Nanobody design against an anti-sigma-factor antagonist (STAS) domain protein from Piscirickettsiaceae

Target sequence: MSLTSRVTEDAVNIYVEGNFDIGCYDEFNKALNDNLNTSSKFVIDLSKTTYMDSSALGMMLLLREKLGGQSSKVEFINVNDSVMKILCDAKFDQLFTINP

Starting nanobody, numbered sequentially along the chain: DVQLVESGGGLVQAGGSLRLSCAASGFTGIPIMMYWGRQAPGKGREWVSGIESGSGSIAYASSVKGRFTISRDNAKNTLYLQMNNLKPEDTALYYCAKLVIIVDSSGGLSATEYWGQGTQVTVSS

Modelled complex:
Amino acid sequence: MSLTSRVTEDAVNIYVEGNFDIGCYDEFNKALNDNLNTSSKFVIDLSKTTYMDSSALGMMLLLREKLGGQSSKVEFINVNDSVMKILCDAKFDQLFTINP
Amino acid sequence: DVQLVESGGGLVQAGGSLRLSCAASGFTGIPIMMYWGRQAPGKGREWVSGIESGSGSIAYASSVKGRFTISRDNAKNTLYLQMNNLKPEDTALYYCAKLVIIVDSSGGLSATEYWGQGTQVTVSS
């Protein structure tokens, strides 16, 4: 299983293990749609993520758009060096809070 | 204008097969994926299967894996869904969708999803 979610008092937490790719879309969409009406932030935990492709970037941009764009509360945590490079090359550091 | 037009739906007996088509046109931006979703009466939308635009990587929802096959013809900008061993539970309005990334003049990124109107599939017992 590559994507799971857990709602806590402070956040909707999304955990991605292994490949962050199109195989995650079903679980991602469910997590997003189940939680669109909360004021909680979304925290994307990439500690176990080994690979990330354009589908993942598209999913994260879609999340941001649905949560209000510039006013959205989306952050990435536990980002390793290789994934950090992918995110920075896509200028995600300008759109999201990224905590290594 | 962006268009997604589904066809191929109909009435079929349980155990039967149908092939859906989705013709896509008028898109701008960076294509990310196309996919099929469905909505049964009185239920929310369910994601069925998708193809990543660049790599061609494919994924299926567990409810259809092994029975449905997604494919595409890039020359015709058409997405297909071959549905075999159909069950009454597969009865739904089937729609296709496309996810793109738009890059604005300052290099800013955003994502947009486009949806078709759908084609009805009804599976009788």
């Amino acid at each position: 299983m590559s994507l799971t979610s857990r709602v806590t008092e402070d956040a909707v937490n999304i955990y991605v293990e292994g490949n962050f790719d199109i195989g995650c879309y079903d679980e991602f969409n469910k997590a997003l749609n189940d939680n669109l009406n909360t004021s909680s932030k979304f925290v994307i935990d990439l500690s176990k993520t080994t690979y990330m492709d354009s589908s993942a970037l598209g999913m994260m941009l879609l999340l941001r758009e649905k949560l209000g764009g510039q006013s959205s509360k989306v952050e990435f945590i536990n980002v390793n060096d290789s994934v950090m490079k992918i995110l920075c090359d896509a200028k995600f550091d300008q759109l999201f809070t990224i905590n290594p | 204008d962006v268009q997604l037009v589904e066809s191929g739906g109909g009435l079929v007996q349980a155990g039967g097969s149908l092939r859906l088509s989705c013709a896509a046109s008028g898109f701008t931006g960076i294509p990310i994926m196309m996919y099929w979703g469905r909505q049964a009466p009185g239920k929310g939308r369910e994601w069925v299967s998708g193809i990543e635009s660049g790599s061609g990587s494919i994924a299926y929802a567990s409810s259809v894996k092994g029975r449905f096959t997604i494919s595409r013809d890039n020359a015709k900008n058409t997405l297909y869904l071959q549905m075999n061993n159909l069950k009454p539970e597969d009865t739904a309005l089937y729609y296709c969708a496309k996810l793109v990334i738009i890059v604005d003049s300052s290099g800013g990124l955003s994502a947009t999803e486009y949806w078709g109107q759908g084609t009805q599939v009804t599976v009788s017992s």

All structures and binding effects described here are computed predictions and would need to be confirmed by experiment.

1. E52Y makes predicted binding much weaker than in the starting design. In the binder's CDR2, Glu52 lies against target Ile22 and hydrogen-bonds to target Ser55, though it is also near the like charge of target Asp53. Tyrosine removes the charge, but its ring may be too large here. The candidate cannot be placed reliably on the target, so the cause is uncertain.

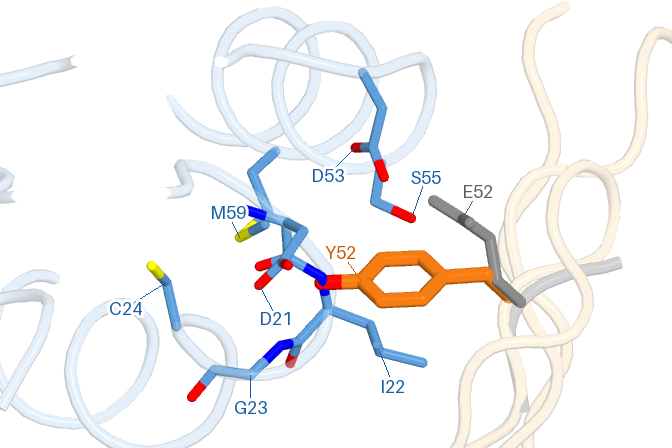
E52Y is overlaid on the earlier pose near target Ile22, Asp53 and Ser55, with the old side chain gray, the new one orange and target residues blue. Here and below, any dashes link polar atoms that lie close in one sampled model; some don't hold up in repeat predictions, and the text doesn't count them.

2. G50M is predicted to be highly damaging. Gly50 in CDR2 only grazes target Ile22, and with methionine there the model finds no dependable binding arrangement. There may be too little room for a long side chain, and the starting design stays in place.

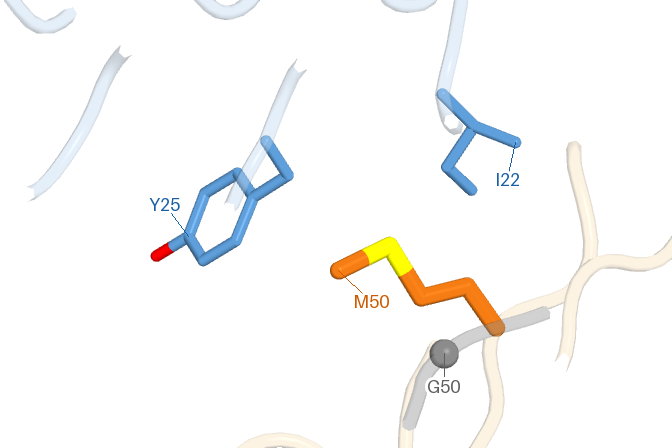
G50M is shown beside target Ile22 and Tyr25.

3. With I32V/M33F, predicted binding is stronger. In CDR1, Val32 keeps the contact with target Ser55 but gives up Ser54, while Phe33 meets target Ile22, Tyr25 and Ser55 as methionine did. Elsewhere, binder Glu52 comes near target Asp21 and binder Glu113 leaves target Leu62. A rigid aromatic ring may fit the Ile22 and Tyr25 surface better than a flexible chain, although neither change is tested alone. Both are carried forward in the best design so far.

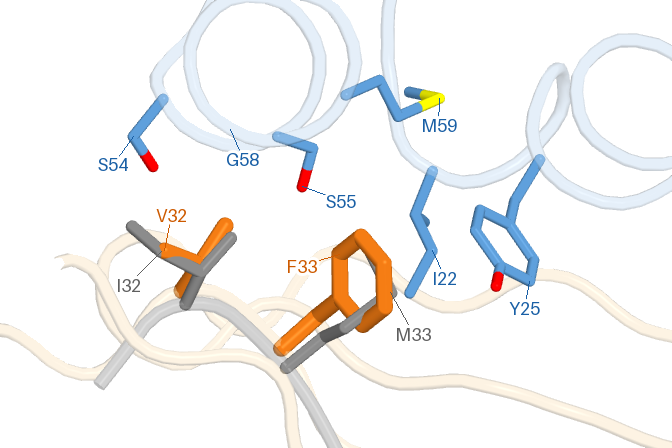
I32V/M33F is shown with target Ile22, Tyr25, Ser54 and Ser55.

4. F33W/L109V gives much weaker predicted binding than the best design so far. Trp33 keeps the partners of phenylalanine and also reaches target Gly58, Met59 and Leu62, while Val109 in CDR3 still rests on target Leu61. However, binder Val32 loses target Ser55, and binder Glu52 trades a hydrogen bond to the target's Ile22 backbone for one to Ser54. The larger ring may displace its neighbors, though the shorter side chain at 109 could also contribute.

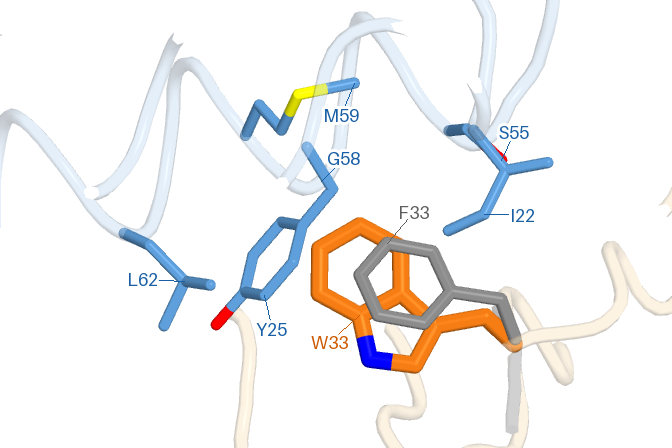
F33W is shown among target Ile22, Tyr25, Ser55, Gly58, Met59 and Leu62.

5. I51L/A59Q is predicted to be damaging. In CDR2, position 51 only brushes target Ile22 with either side chain, whereas Gln59 presses against target Ile22 and Gly23, which alanine hardly reaches. Placing a polar amide against this nonpolar patch may cost more than the added contact returns, but the two changes are not separated here.

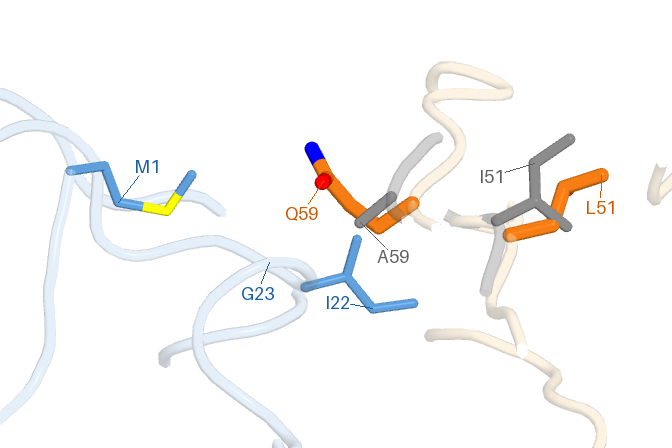
I51L/A59Q is shown near target Ile22 and Gly23.

6. Predicted binding is weaker with F33L/Y35L. Both CDR1 leucines still touch target Tyr25, and Leu33 keeps target Ile22 but loses Ser55. Binder Glu52 shifts away from target Ile22 and Asp21 to hydrogen-bond with Ser54, and binder Glu113 regains target Leu62. The result suggests that at least one of the aromatic rings provides a fit that leucine cannot.

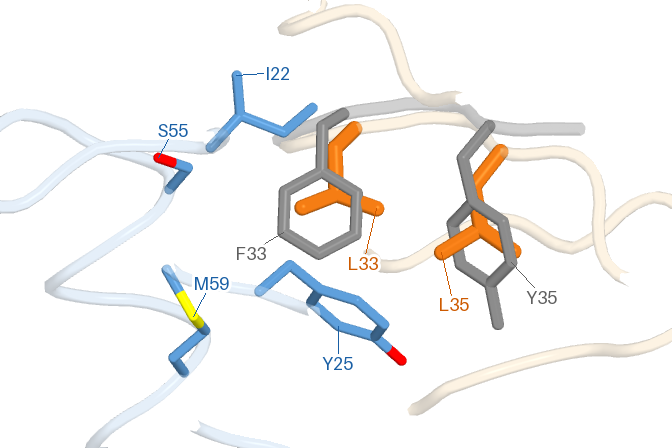
F33L/Y35L is shown with target Ile22, Tyr25, Ser55 and Met59.

7. I51L/A111R is predicted to be severely damaging. Ala111 in CDR3 sits against target Leu61 and Leu62, while binder Ile51 is marginal to the interface. The candidate has no trustworthy modelled placement, so its new contacts are unknown. A long, charged arginine on that hydrophobic patch is a plausible cause, although I51L may share the cost.

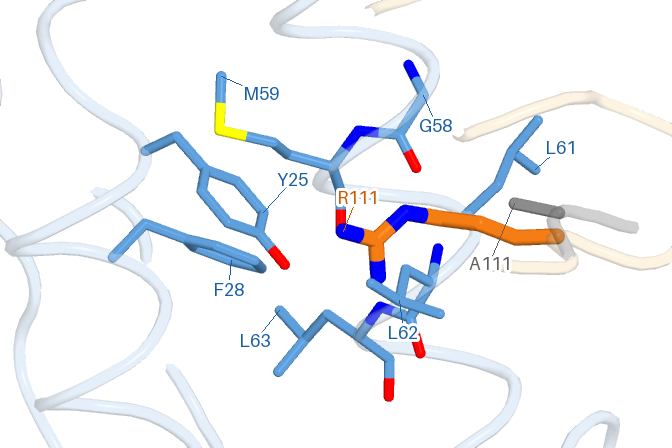
A111R is overlaid on the earlier pose near target Tyr25, Leu61 and Leu62.

8. E52Q/L109P is predicted to be tolerated, with binding about unchanged. Gln52 removes the negative charge near target Asp21 and Asp53 and hydrogen-bonds to Ser54, but gives up glutamate's packing and hydrogen bonds with target Ile22 and Ser55. Pro109 keeps target Leu61 and adds Leu95, while binder Val32 and Ser110 lose target Ser55 and Glu65, respectively. Gains and losses may cancel, and the candidate is not carried forward.

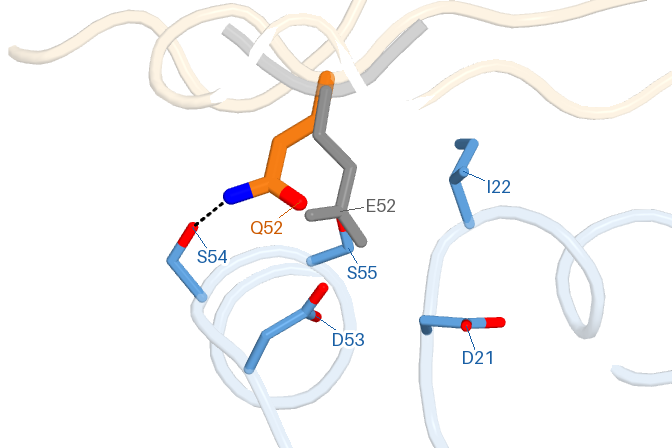
E52Q is shown with target Asp21, Ile22, Asp53, Ser54 and Ser55.

9. G108L is predicted to be advantageous. Gly108 in CDR3 has no consistent contact with the target, whereas leucine reaches target Lys91, Gln94 and Leu95. Binder Glu113 also regains target Leu62 and binder Glu52 moves away from target Asp21, although binder Val32 and Ser110 loosen their contacts. The benefit probably comes from covering Leu95 and the nonpolar parts of the neighboring target side chains. G108L joins I32V/M33F in the best design so far.

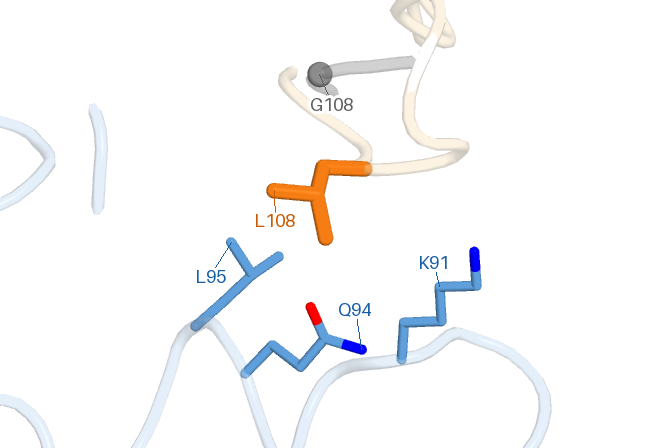
G108L is shown beside target Lys91, Gln94 and Leu95.

10. I101N/A111Y leaves predicted binding much weaker. Before the changes, Ile101 and Ala111 in CDR3 both lie on target Leu61, and Ala111 also meets Leu62. Afterward, no reliable complex emerges. Asparagine may be too polar for this hydrophobic surface, tyrosine may be too bulky for the space alanine fills, or both may apply.

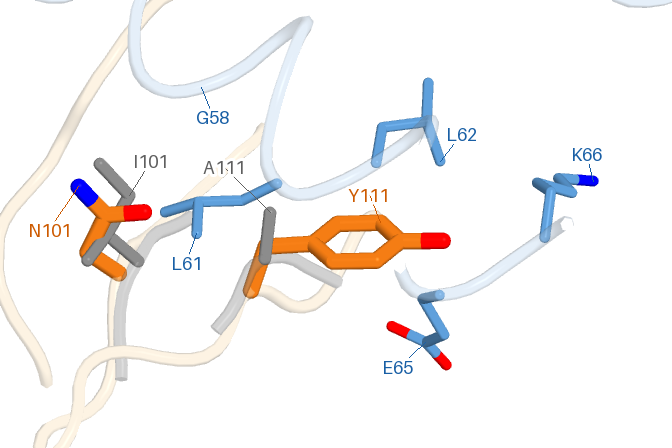
I101N/A111Y is shown near target Gly58, Leu61, Leu62 and Glu65.

11. V32Q results in weaker predicted binding. Both valine and glutamine at this CDR1 position only skim target Ser54, Ser55 and Gly58, so the local contacts do not explain the result. Binder Ala111 does lose its contact with target Leu62, which could reflect a shift in how the nanobody sits.

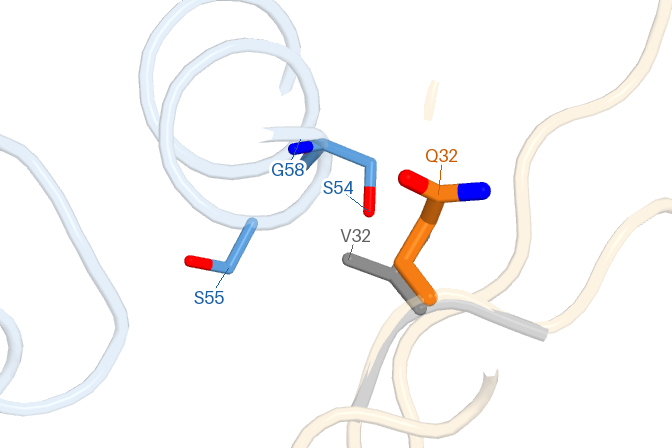
V32Q is shown with target Ser54, Ser55 and Gly58.

12. L108Y/S110H is predicted to be damaging. In CDR3, Tyr108 retains target Gln94 but loses leucine's contacts with Lys91 and Leu95. His110 forms a hydrogen bond to target Glu65, which serine scarcely touches. The new bond apparently fails to make up for the lost hydrophobic packing, though neither change is isolated.

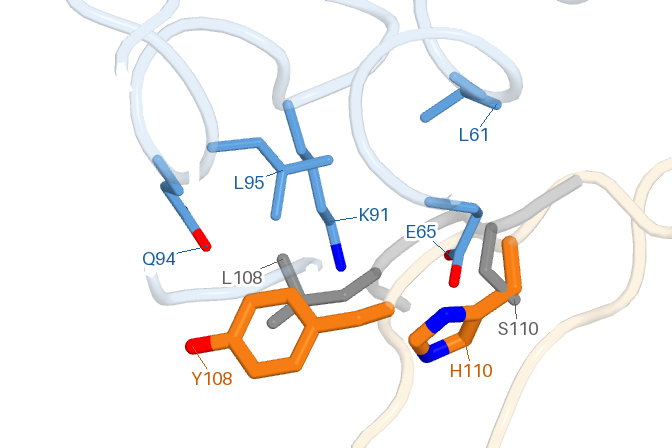
L108Y/S110H is shown with target Glu65, Lys91, Gln94 and Leu95.

13. Predicted binding is essentially unchanged by Y35L. Leucine at this CDR1 position loses tyrosine's hydrogen bond to target Tyr25 but still lies against it, so that bond appears dispensable. This points toward F33L as the costly change in candidate 6, although that candidate lacks Leu108. The best design so far keeps Tyr35.

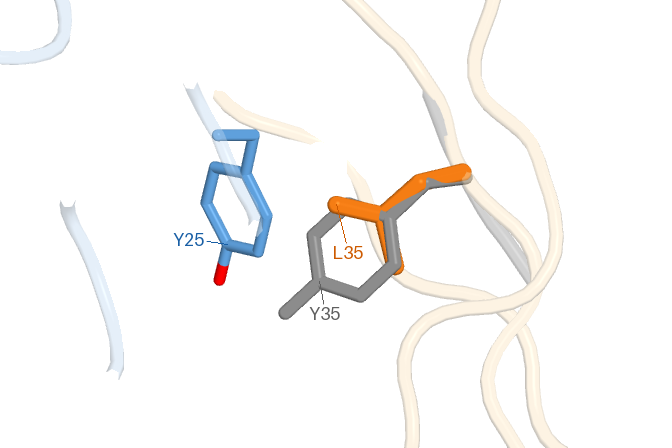
Y35L is shown beside target Tyr25.

14. S106Y/E113Y is predicted to be very damaging. In CDR3, Ser106 makes a backbone hydrogen bond with target Lys91, while Tyr106 hardly contacts it. Glu113 hydrogen-bonds to target Tyr25, rests on Leu62 and forms a salt bridge with Lys66. Tyr113 keeps target Leu62 and hydrogen-bonds to Lys66, but loses both the charge pairing and the bond to Tyr25. These lost polar interactions probably matter, though their shares are unknown.

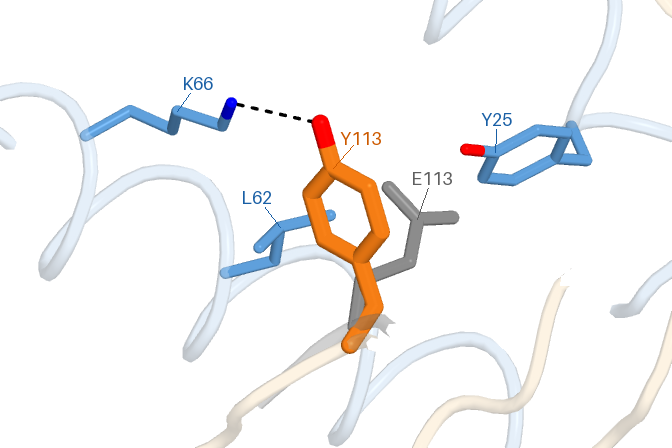
E113Y is shown with target Tyr25, Leu62 and Lys66.

15. I51M/S110N is predicted to be tolerated, with no clear gain or loss. Met51 in CDR2 stays at the fringe of target Ile22, as isoleucine does. Asn110 in CDR3 keeps serine's glancing contacts with target Leu61 and Glu65 and also brushes Arg64. Neither position seems to contribute much with these side chains, and neither change is kept.

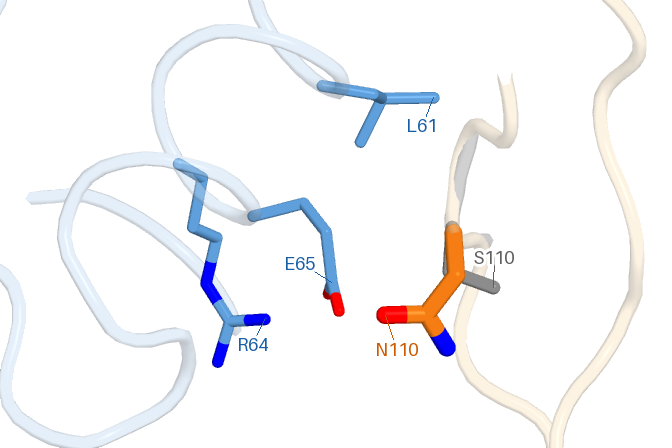
S110N is shown near target Leu61, Arg64 and Glu65.

16. With G50L, predicted binding is much weaker. Leucine at this CDR2 position reaches target Ile22 and Tyr25, where glycine only grazes Ile22. Meanwhile binder Phe33, Tyr35 and Ala59 lose their packing against target Ser55, Tyr25 and Ile22, respectively. Together with G50M, this suggests that a large side chain here wedges the surrounding interface apart.

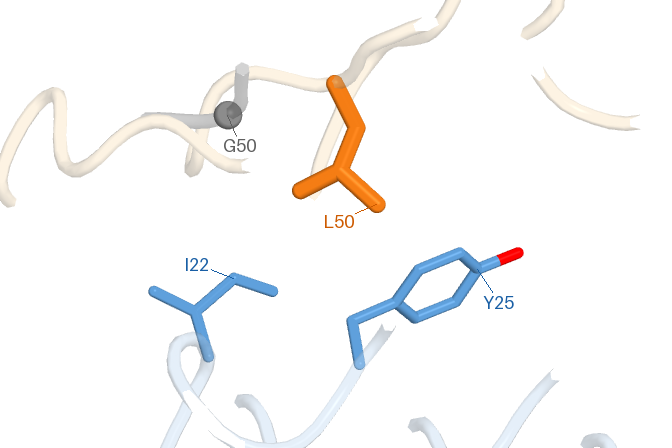
G50L is shown beside target Ile22 and Tyr25.

17. E52N/L109P gives stronger predicted binding. Asn52 in CDR2 keeps glutamate's hydrogen bonds to target Ser54 and Ser55 without placing a negative charge near Asp53. Pro109 in CDR3 keeps target Leu61 and adds Leu95. Candidate 8 has the same proline with Gln52 and shows no gain, which suggests that the shorter amide suits the serines better. That candidate also lacks Leu108, however, so the credit cannot be assigned cleanly. Both changes are kept.

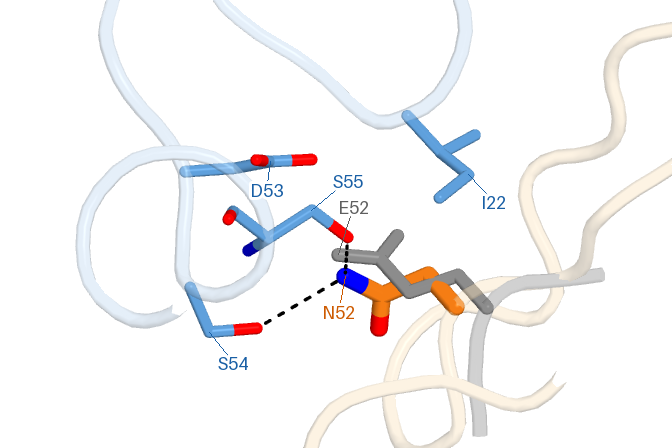
E52N is shown with target Ile22, Asp53, Ser54 and Ser55.

The best design overall is candidate 17, which carries I32V/M33F/E52N/G108L/L109P. Its predicted binding is much stronger than that of the starting nanobody, and its interface is modelled with confidence.

Final sequence: DVQLVESGGGLVQAGGSLRLSCAASGFTGIPVFMYWGRQAPGKGREWVSGINSGSGSIAYASSVKGRFTISRDNAKNTLYLQMNNLKPEDTALYYCAKLVIIVDSSGLPSATEYWGQGTQVTVSS

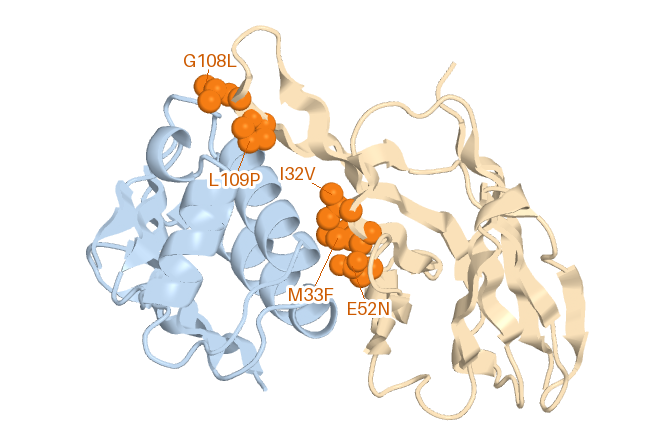
The final complex is shown with the target pale blue, the binder pale orange and the side chains that differ from the start as orange spheres.

The predictions favor a binder that covers the target's hydrophobic helical surfaces with closely fitting side chains. Around target Ile22 and Tyr25, the interface rests on binder Phe33, Tyr35, Ala59 and framework Trp47. Phenylalanine appears to be the best size tried at 33, leucine is tolerated at 35, and position 50 is best left as glycine. On target Leu61 and Leu62, the favored CDR3 residues are nonpolar: Leu99, Ile101, Pro109 and a small Ala111. Binder Leu108 and Pro109 extend that coverage to target Leu95.

At the polar sites, the predictions favor a short, neutral asparagine at binder position 52, bonding to target Ser54 and Ser55 beside the acidic Asp53. They also favor keeping binder Glu113, which bonds to target Tyr25. They argue against large side chains at binder position 50 and tyrosine at 52. From paired changes, they also caution against tryptophan at 33, bulk at 111, a polar residue at 101 and tyrosine at 108 or 113. Added contact is predicted to help where there appears to be room, as at 108, and to hurt where it seems to displace the packing already in place.